# A helical minibinder against PtsN

The starting design is an 87-residue minibinder that lays two helices against PtsN, the PTS IIA-like nitrogen-regulatory protein of Gammaproteobacteria.

Target sequence: MQLIDILTPQRTRCGVTGVSKKRVLHLVSEVLAETRPEIDALNVFDHLTKREKLSSTGLGNGVAIPHGRCDCIEDILAVLIKTDDPIDFDSPDRKPVDLIFALLVPTQACDEHLQALSALAQLLDSEQTRQKLRAASDSKELYRLVCELDQPRASA

Starting binder sequence: SRSSEREFLEELLKEVQEVENDIIDLLFIGAMQLVMAIQEKNPDLSEEERRRPIRAIMSIFEKQVRKVQAFFREIKQEIEEEIREVQ

Backbone model:
């Protein structure tokens, strides 16, 4: 799986300011509903929040991968948010987050869900990649960088 | 009644599936948190040098996912059989 299969320029947002963890999850939900009219933003927000209450989706190194399952979609959808100021996300390394890769998956998806998360792991496994994404000047540049940096590796 | 019993069993099946999904998601997040910690704590290692321990973590994670799936498959099959017997 490549991230261009699930992420679009319209679901990539740079320069986000003045948000909290809860507001970022709401922003993700609004971005999804904005680009896919069959999606109910409040329903998505409830699913993302329910998953996040189970345990933080912060990975460390300023990265989070909030996600949720929803009956409203047939395919996996991604949203990328880059915040100007890092936000508290309850990450295991106790560091705030500025790179948020959100996933919304069909309720019954398992292998596709794991493939999407593996693709994110491959993208984010180097400090150089994270620094390049953080240096993006606007949303179009951020999306272009993700597409450029999203390359298959010899092994996961 | 049979209608009430069927509704109970169908809701139970749904709840079992949700628990399975939650467990698999927790395993994945934990594996990814560990992968990220290895990268953060070893900045002088090349990507190639980090690849072996990361591959080992992901291999163990995949094995555990299959075990969880097999366990819940047995539970779901029992519930599905009960639903068919009520019909």
């Amino acid at each position: 799986m490549q991230l261009i299969d699930i992420l679009t320029p319209q679901r990539t947002r740079c320069g986000v300011t003045g948000v909290s963890k809860k507001r970022v999850l709401h922003l993700v939900s609004e971005v999804l509903a904005e680009t896919r009219p069959e999606i109910d933003a409040l329903n998505v927000f409830d699913h993302l929040t329910k998953r996040e209450k189970l345990s933080s989706t912060g990975l460390g190194n300023g990265v989070a991968i909030p996600h949720g399952r929803c009956d409203c979609i047939e395919d996996i959808l991604a949203v990328l948010i880059k915040t100007d100021d890092p936000i508290d996300f309850d990450s295991p390394d106790r560091k705030p987050v500025d790179l948020i890769f959100a996933l919304l998956v069909p309720t019954q998806a398992c292998d596709e869900h794991l493939q999407a998360l593996s693709a994110l792991a491959q993208l984010l496994d180097s400090e150089q990649t994270r620094q390049k994404l953080r240096a993006a000047s606007d949303s179009k540049e951020l999306y272009r960088l993700v597409c450029e940096l999203d390359q298959p590796r010899a092994s996961a | 009644s049979r209608s009430s019993e069927r509704e109970f069993l169908e809701e139970l099946l749904k709840e079992v599936q949700e628990v399975e999904n939650d467990i698999i998601d927790l395993l994945f997040i934990g594996a990814m948190q560990l992968v990220m910690a290895i990268q953060e704590k070893n900045p002088d290692l090349s990507e190639e040098e980090r690849r072996r321990p990361i591959r080992a973590i992901m291999s163990i994670f995949e094995k555990q996912v299959r075990k969880v799936q097999a366990f819940f498959r047995e539970i779901k099959q029992e519930i599905e059989e009960e639903i068919r017997e009520v019909q």

The binder's first helix makes most of the contacts. Its Phe28, Ile29, Met32 and Met36 cover a largely nonpolar stretch of the target that includes Leu59, Val63, Ile65, Leu117 and Ala121, while its Asp25 pairs with the target's Arg51 and Arg69. The second helix rests Phe61 and Val65 on the target's Leu114.

Nothing here is measured in a laboratory: both the structures and the effect of each change are computed predictions. Each design is built from the incumbent, the best design so far, and compared with it.

## The margins of the interface

The first design changes leucine 26 to phenylalanine, glutamate 47 to glutamine and methionine 58 to leucine. Leu26 lies against the target's Leu54, Glu47 grazes its Asp125, Ser126 and Arg153, and Met58 has no lasting partner. The combination is predicted to be harmless, and the incumbent stays. Phe26 only brushes the target's Ser55 and Gln47 its Ser126, while Leu58 settles on its Ala121 and Gln122. Packing lost on one helix may be offset by packing gained on the other.

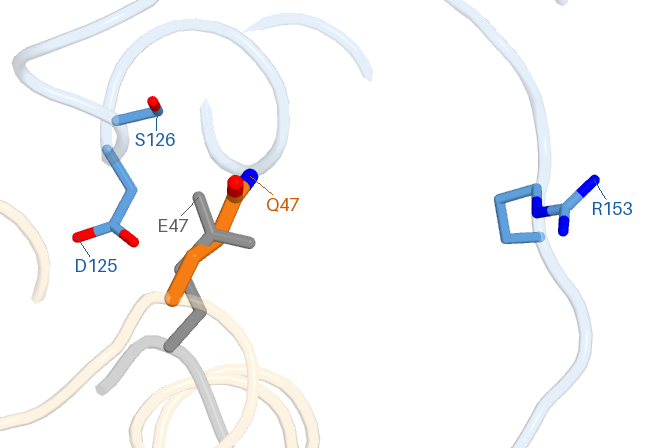
Glutamate 47 to glutamine near the target's Asp125, Ser126 and Arg153, with the old side chain gray, the new one orange and target residues blue. Each close-up shows one of several predicted models, with close polar atoms joined by dashes; the description keeps to bonds found in a majority of the models.

## The loop around the target's Leu59

The next design changes only methionine 36 to valine. Met36 reaches the target's Leu59, Asn61, Val63 and Arg130, and forms a backbone hydrogen bond with Asn61. Predicted binding is weaker, and the change is dropped. Val36 packs only against the target's Gly60, and the binder's Gln33 loses touch with Leu59. Valine is nonpolar too, but it is short and branches near the backbone, so it probably cannot fill the space that methionine threads into.

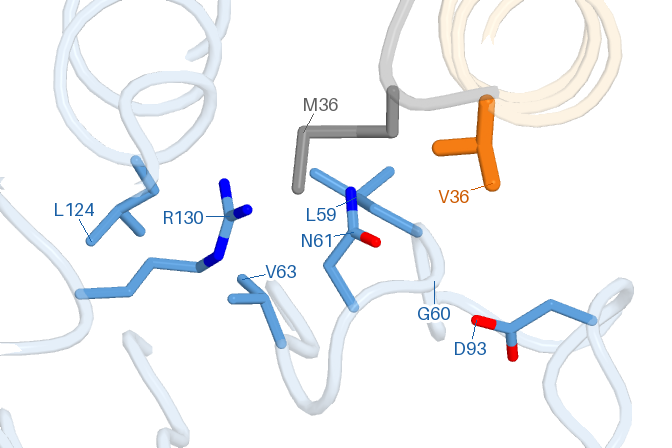
Methionine 36 to valine among the target's Leu59, Gly60, Asn61, Val63 and Arg130.

Another design changes methionine 36 to alanine, glutamate 40 to aspartate and arginine 66 to glutamate. Besides the methionine's loop contacts, this involves two salt bridges, from Glu40 to the target's Lys95 and from Arg66 to its Asp111. The set is predicted to impair binding and is not kept. Ala36 scarcely reaches the target's Leu59 and Asn61, Asp40 keeps the bridge to Lys95, and Glu66 finds no partner. The valine result makes the missing methionine a likely cause, though the charge reversal may contribute.

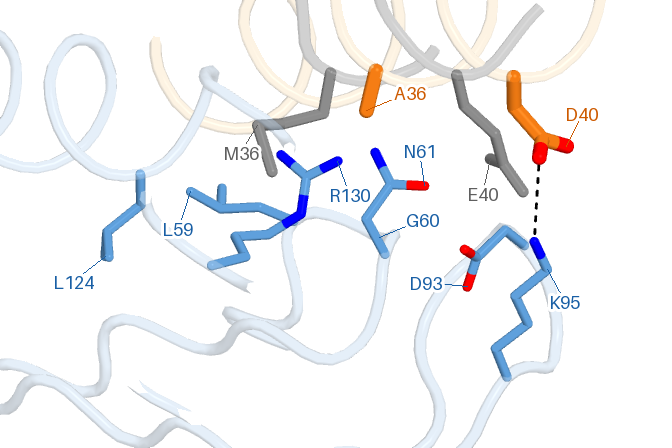
Methionine 36 to alanine and glutamate 40 to aspartate, with the target's Leu59, Asn61, Asp93, Lys95 and Arg130.

## Charged and polar contacts

Aspartate 25 to histidine alters the binder residue that bridges to the target's Arg51 and Arg69. This single change is predicted to be harmful, so the aspartate stays. His25 packs against and hydrogen-bonds to the target's His67, but both salt bridges vanish, as does the backbone bond from the binder's Met36. A mostly neutral ring seems a poor substitute for a carboxylate beside positively charged arginines.

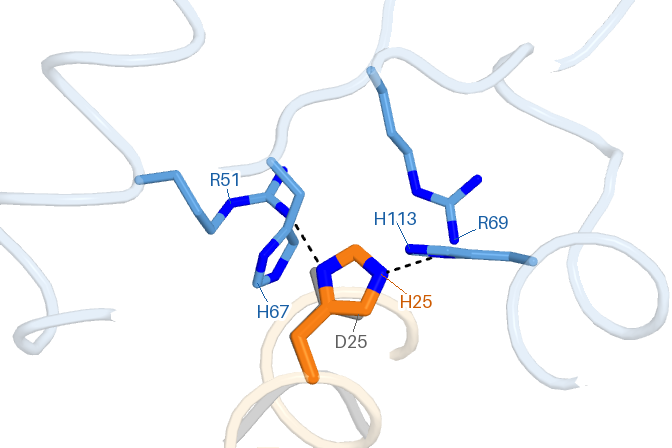
Aspartate 25 to histidine beside the target's Arg51, His67 and Arg69.

The following design changes glutamate 18 to leucine and glutamate 47 to glutamine. Glu18 makes only glancing contact with the target's Lys50, as Glu47 does around its Ser126. Predicted binding is essentially unchanged, and the incumbent stands. Neither new residue holds on to the target, and there was probably little to lose. The binder's Asp25 also gives up its bridge to Arg51 without evident cost, which suggests that Arg69 is its more important partner on the target.

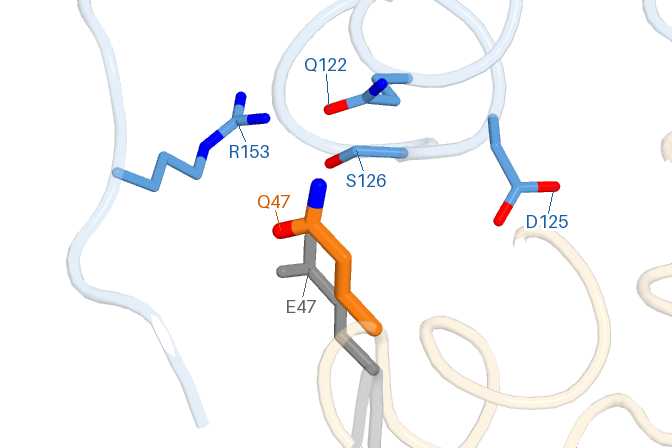
Glutamate 47 to glutamine, with the target's Gln122, Asp125, Ser126 and Arg153.

Glutamine 39 to threonine comes paired with arginine 66 to proline. Gln39 rests on the target's Asp125 and hydrogen-bonds to its backbone, while Arg66 bridges to its Asp111. The pair is predicted to be harmless but is not adopted. Thr39 still packs against and bonds to Asp125, whereas Pro66 has no steady contact. Elsewhere the binder gains packing on the target's Leu114 and loses some contacts, including the backbone bond from Met36. Even with a proline, which tends to strain helices, neither that bond nor the Asp111 bridge appears essential.

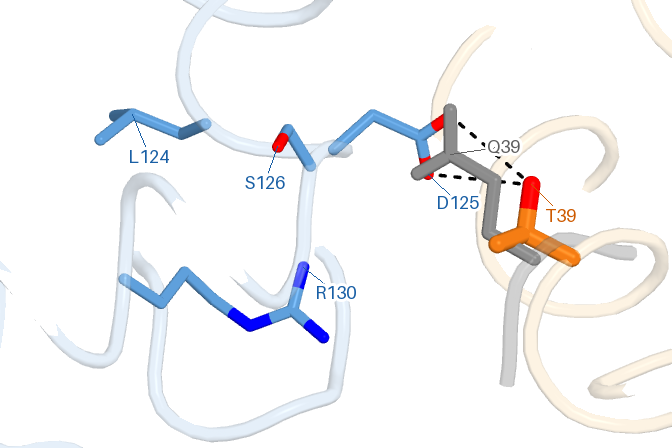
Glutamine 39 to threonine near the target's Leu124, Asp125, Ser126 and Arg130.

## The target's Leu114

Phenylalanine 61 to leucine changes a second-helix residue that sits on the target's Leu114. The change is predicted to improve binding, and this design becomes the incumbent. Leu61 keeps the same partner. Around it, the binder's Phe28 now also reaches Leu114 and its Met58 meets the target's Ser118, while its Asp25 trades the bridge to Arg51 for packing on His67. The smaller side chain may let its neighbors settle closer to the target's helix.

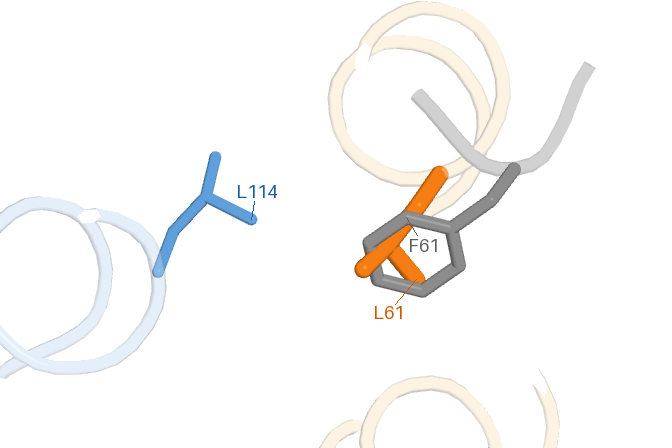
Phenylalanine 61 to leucine against the target's Leu114.

## The middle of the binder's first helix

The next design changes isoleucine 29 to glutamine and methionine 36 to serine. Ile29 lies on the target's Thr57, Leu59 and Ile65, and Met36 on its Leu59, Asn61 and Val63. Predicted binding is much weaker, and both changes are discarded. Gln29 hydrogen-bonds to the backbone of the target's Ser56 and Gly58, but Ser36 makes no lasting contact, and the binder's Phe28 slips off His113 and Leu114. Removing two nonpolar side chains from the same patch probably costs more than the new bonds return, although their shares cannot be separated.

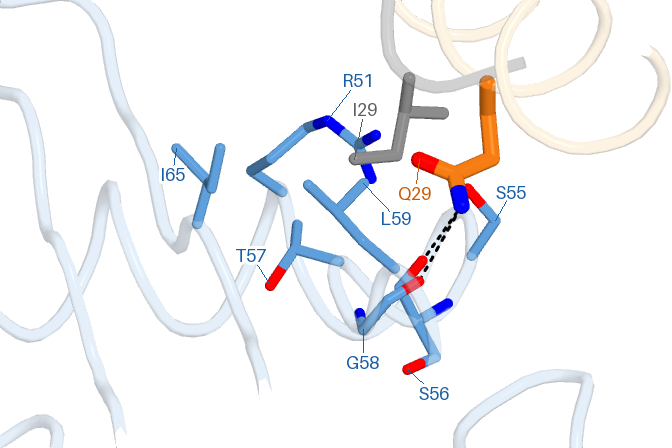
Isoleucine 29 to glutamine, with the target's Ser56, Thr57, Gly58, Leu59 and Ile65.

Isoleucine 29 to threonine alters the same contact with the target's Thr57, Leu59 and Ile65, this time alongside arginine 52 to alanine, at a position with no steady partner. Together they are predicted to be helpful, and both pass into the new incumbent. Thr29 hydrogen-bonds to the target's Arg51, Ala52 stays clear of the target, and the binder's Glu18 gains a salt bridge to Lys50. Threonine keeps isoleucine's branching while adding a hydroxyl, which may suit this border between polar and nonpolar surface. Alanine could also help by stabilizing the binder's helix, so neither change takes sole credit.

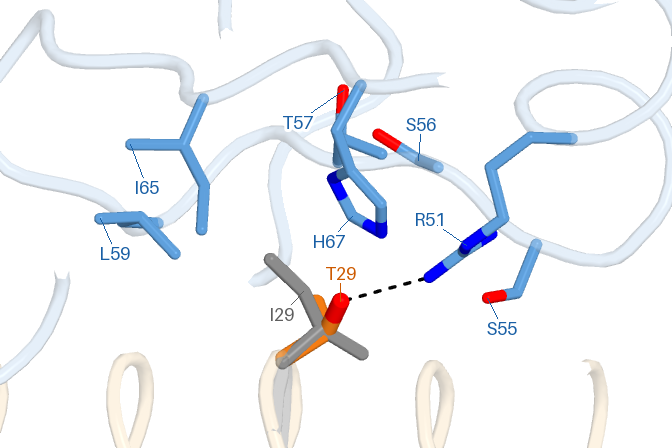
Isoleucine 29 to threonine, with the target's Arg51, Thr57, Leu59 and Ile65.

## Between the target's His113 and Pro92

Phenylalanine 28 to asparagine is combined with glutamine 33 to arginine. Phe28 covers the target's His113, Leu114 and Leu117, while Gln33 lies on its Leu59 and Pro92 and bonds to the Gly58 backbone. The predicted effect is neutral, leaving the incumbent in place. Asn28 retains only Leu117, and Arg33 keeps the glutamine's contacts while adding a bond to the backbone of the target's Ser56. The aromatic ring appears dispensable, unless the arginine is making up for it.

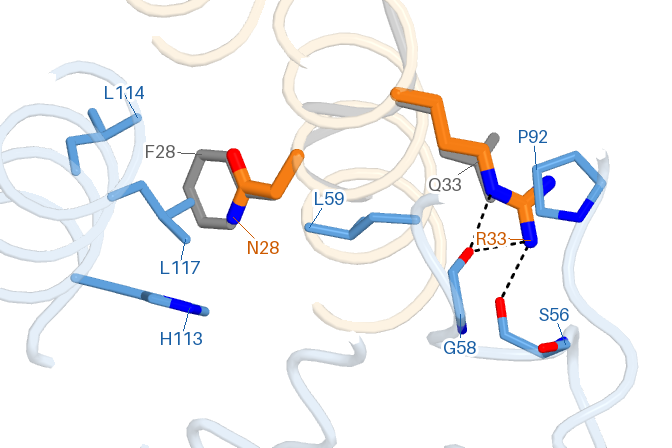
Glutamine 33 to arginine and phenylalanine 28 to asparagine, with the target's Ser56, Gly58, Leu59, Pro92, His113, Leu114 and Leu117.

Another design changes phenylalanine 28 to glutamine, leucine 34 to lysine and arginine 55 to asparagine. Of the old residues, only Phe28 holds steady contact, again with the target's His113, Leu114 and Leu117. Predicted binding is stronger, and the incumbent takes on all three changes. Gln28 packs against His113 and Leu117 and hydrogen-bonds to the histidine, Asn55 bonds to the target's Gln122, and Lys34 has no partner. The binder's Asp25 also regains its bridge to Arg51. Glutamine is one carbon longer than asparagine, which may let it both pack and bond, but the gain belongs to the set.

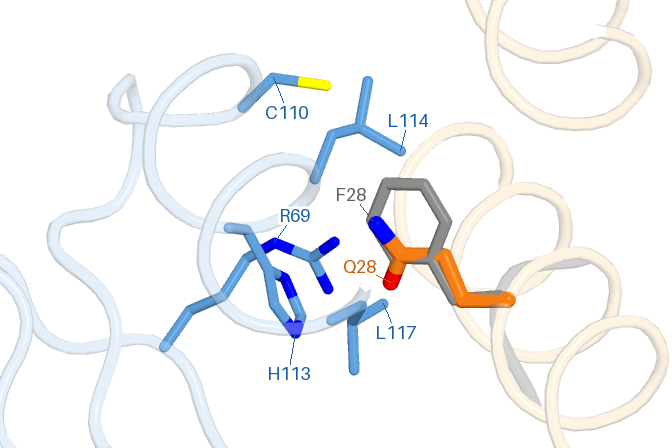
Phenylalanine 28 to glutamine beside the target's His113, Leu114 and Leu117.

## Along the target's Lys50 and Leu54

Glutamate 18 to alanine, aspartate 22 to glutamate and glutamine 33 to arginine come together. Glu18 bridges to the target's Lys50, Asp22 leans on its Leu54, and Gln33 meets its Gly58, Leu59 and Pro92. The trio is predicted to be harmless and is not carried forward. Ala18 loses the bridge, Glu22 stays on Leu54, and Arg33 again adds a bond to the target's Ser56. Such peripheral polar contacts may be worth little because water competes for them.

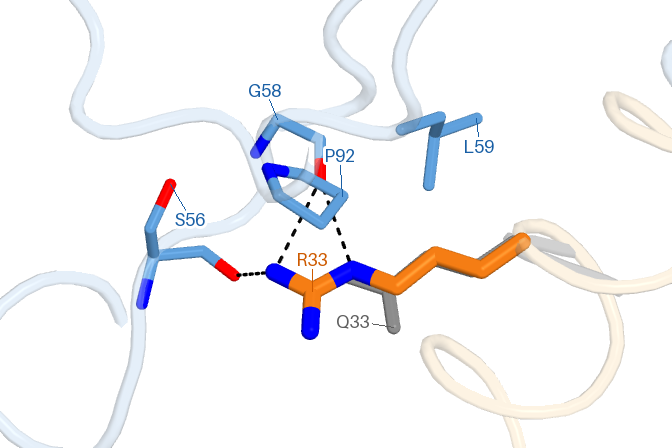
Glutamine 33 to arginine near the target's Ser56, Gly58, Leu59 and Pro92.

Aspartate 22 to glutamate also appears alone, replacing the binder residue that leans on the target's Leu54. Predicted binding holds level, and the incumbent keeps its aspartate. Glu22 makes the same contact with the same charge, so the extra carbon seems to matter little.

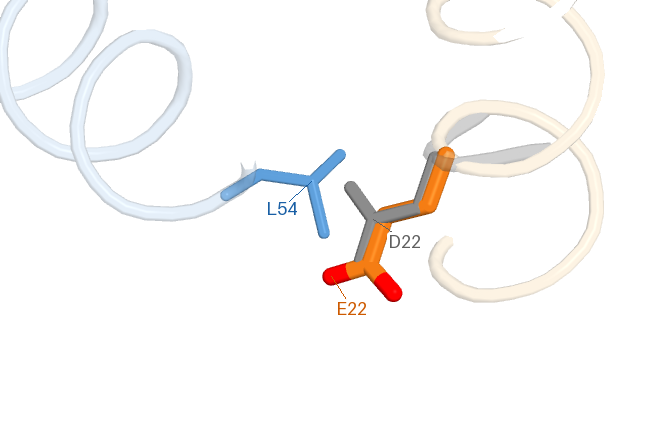
Aspartate 22 to glutamate against the target's Leu54.

## From the target's His113 to Arg130

The next design changes glutamine 28 to tyrosine, glutamine 39 to glutamate and glutamate 82 to lysine. Gln28 bonds to the target's His113 and touches its Leu117, Gln39 now bonds to its Gln128 and the Glu127 backbone, and Glu82 has no partner. The changes are predicted neither to improve nor to impair binding, and none is kept. Tyr28 exchanges the hydrogen bond for added packing on the target's Leu114, Glu39 trades Gln128 for Ser126 and a salt bridge to Arg130, and Lys82 remains free. These look like exchanges of similar worth.

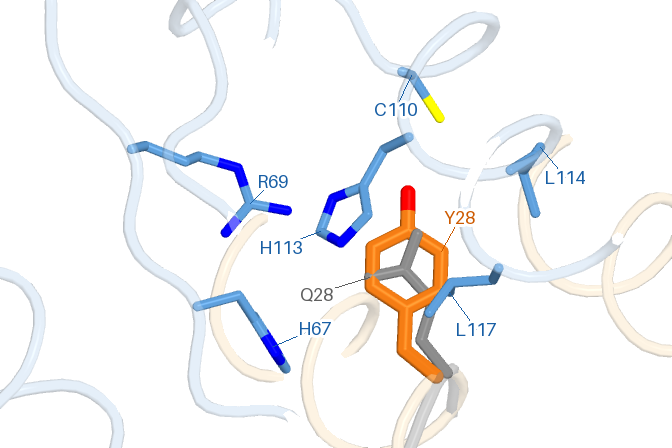
Glutamine 28 to tyrosine, with the target's His113, Leu114 and Leu117.

Methionine 36 to tyrosine is paired with isoleucine 54 to asparagine. In the incumbent, Met36 contacts the target's Leu59, Asn61, Val63, Leu124 and Arg130, and Ile54 covers its Ala121, Gln122 and Asp125. The pair is predicted to be very harmful and is rejected. Tyr36 keeps Leu59, Val63 and Leu124 but loses the rest, while Asn54 offers only a hydrogen bond to Asp125. The binder's Val35 also leaves Ala121. A rigid ring may fit less well than a flexible methionine, and asparagine removes nonpolar cover from the target's helix, so either or both could be responsible.

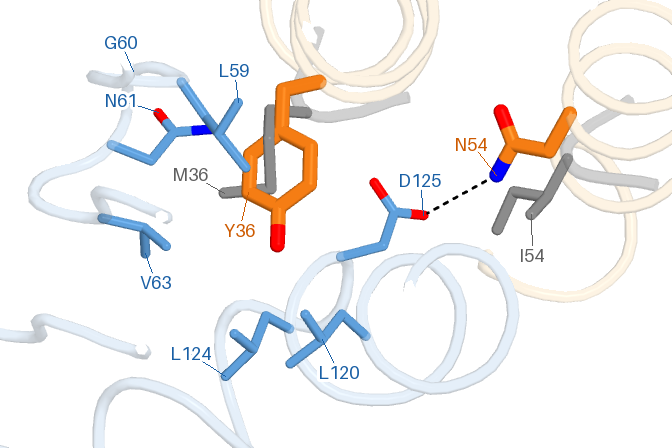
Methionine 36 to tyrosine and isoleucine 54 to asparagine, with the target's Leu59, Asn61, Val63, Leu124 and Asp125.

## What PtsN asks of a binder

The best design overall carries Gln28, Thr29, Lys34, Ala52, Asn55 and Leu61. Its predicted binding is much stronger than that of the starting design, and its interface is modelled with confidence.

Final binder sequence: SRSSEREFLEELLKEVQEVENDIIDLLQTGAMQKVMAIQEKNPDLSEEERRAPINAIMSILEKQVRKVQAFFREIKQEIEEEIREVQ

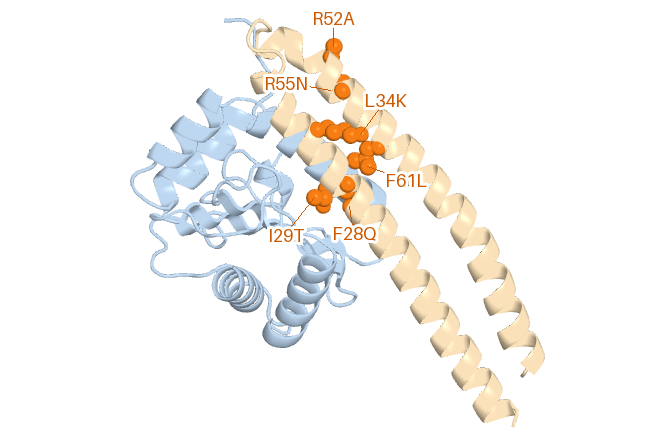
The whole final complex, with the target pale blue, the binder pale orange and the side chains that differ from the start as orange spheres.

The predictions favor a nonpolar center with well-placed polar groups around it. Binder position 36 wants methionine's long, flexible chain against the target's Leu59, Val63 and Leu124, and position 25 wants an acidic side chain by its Arg69 and Arg51. At position 61, leucine is preferred to phenylalanine on the target's Leu114. The binder's Met32, Ile54 and Met58 complete the nonpolar cover around the target's Ala121, though none is changed in isolation.

At the borders, the favored designs combine Thr29, Gln28 and Asn55, which hydrogen-bond to the target's Arg51, His113 and Gln122 respectively. Position 28 also accepts other shapes, and positions 18, 22, 33, 39 and 47 appear tolerant, with added polar contacts bringing no clear predicted gain.

The predictions argue against shortening Met36 or replacing Asp25 with histidine. Above all, they disfavor replacing Met36 while also putting an amide side chain in place of a nearby isoleucine, since new hydrogen bonds do not appear to repay the loss of central packing.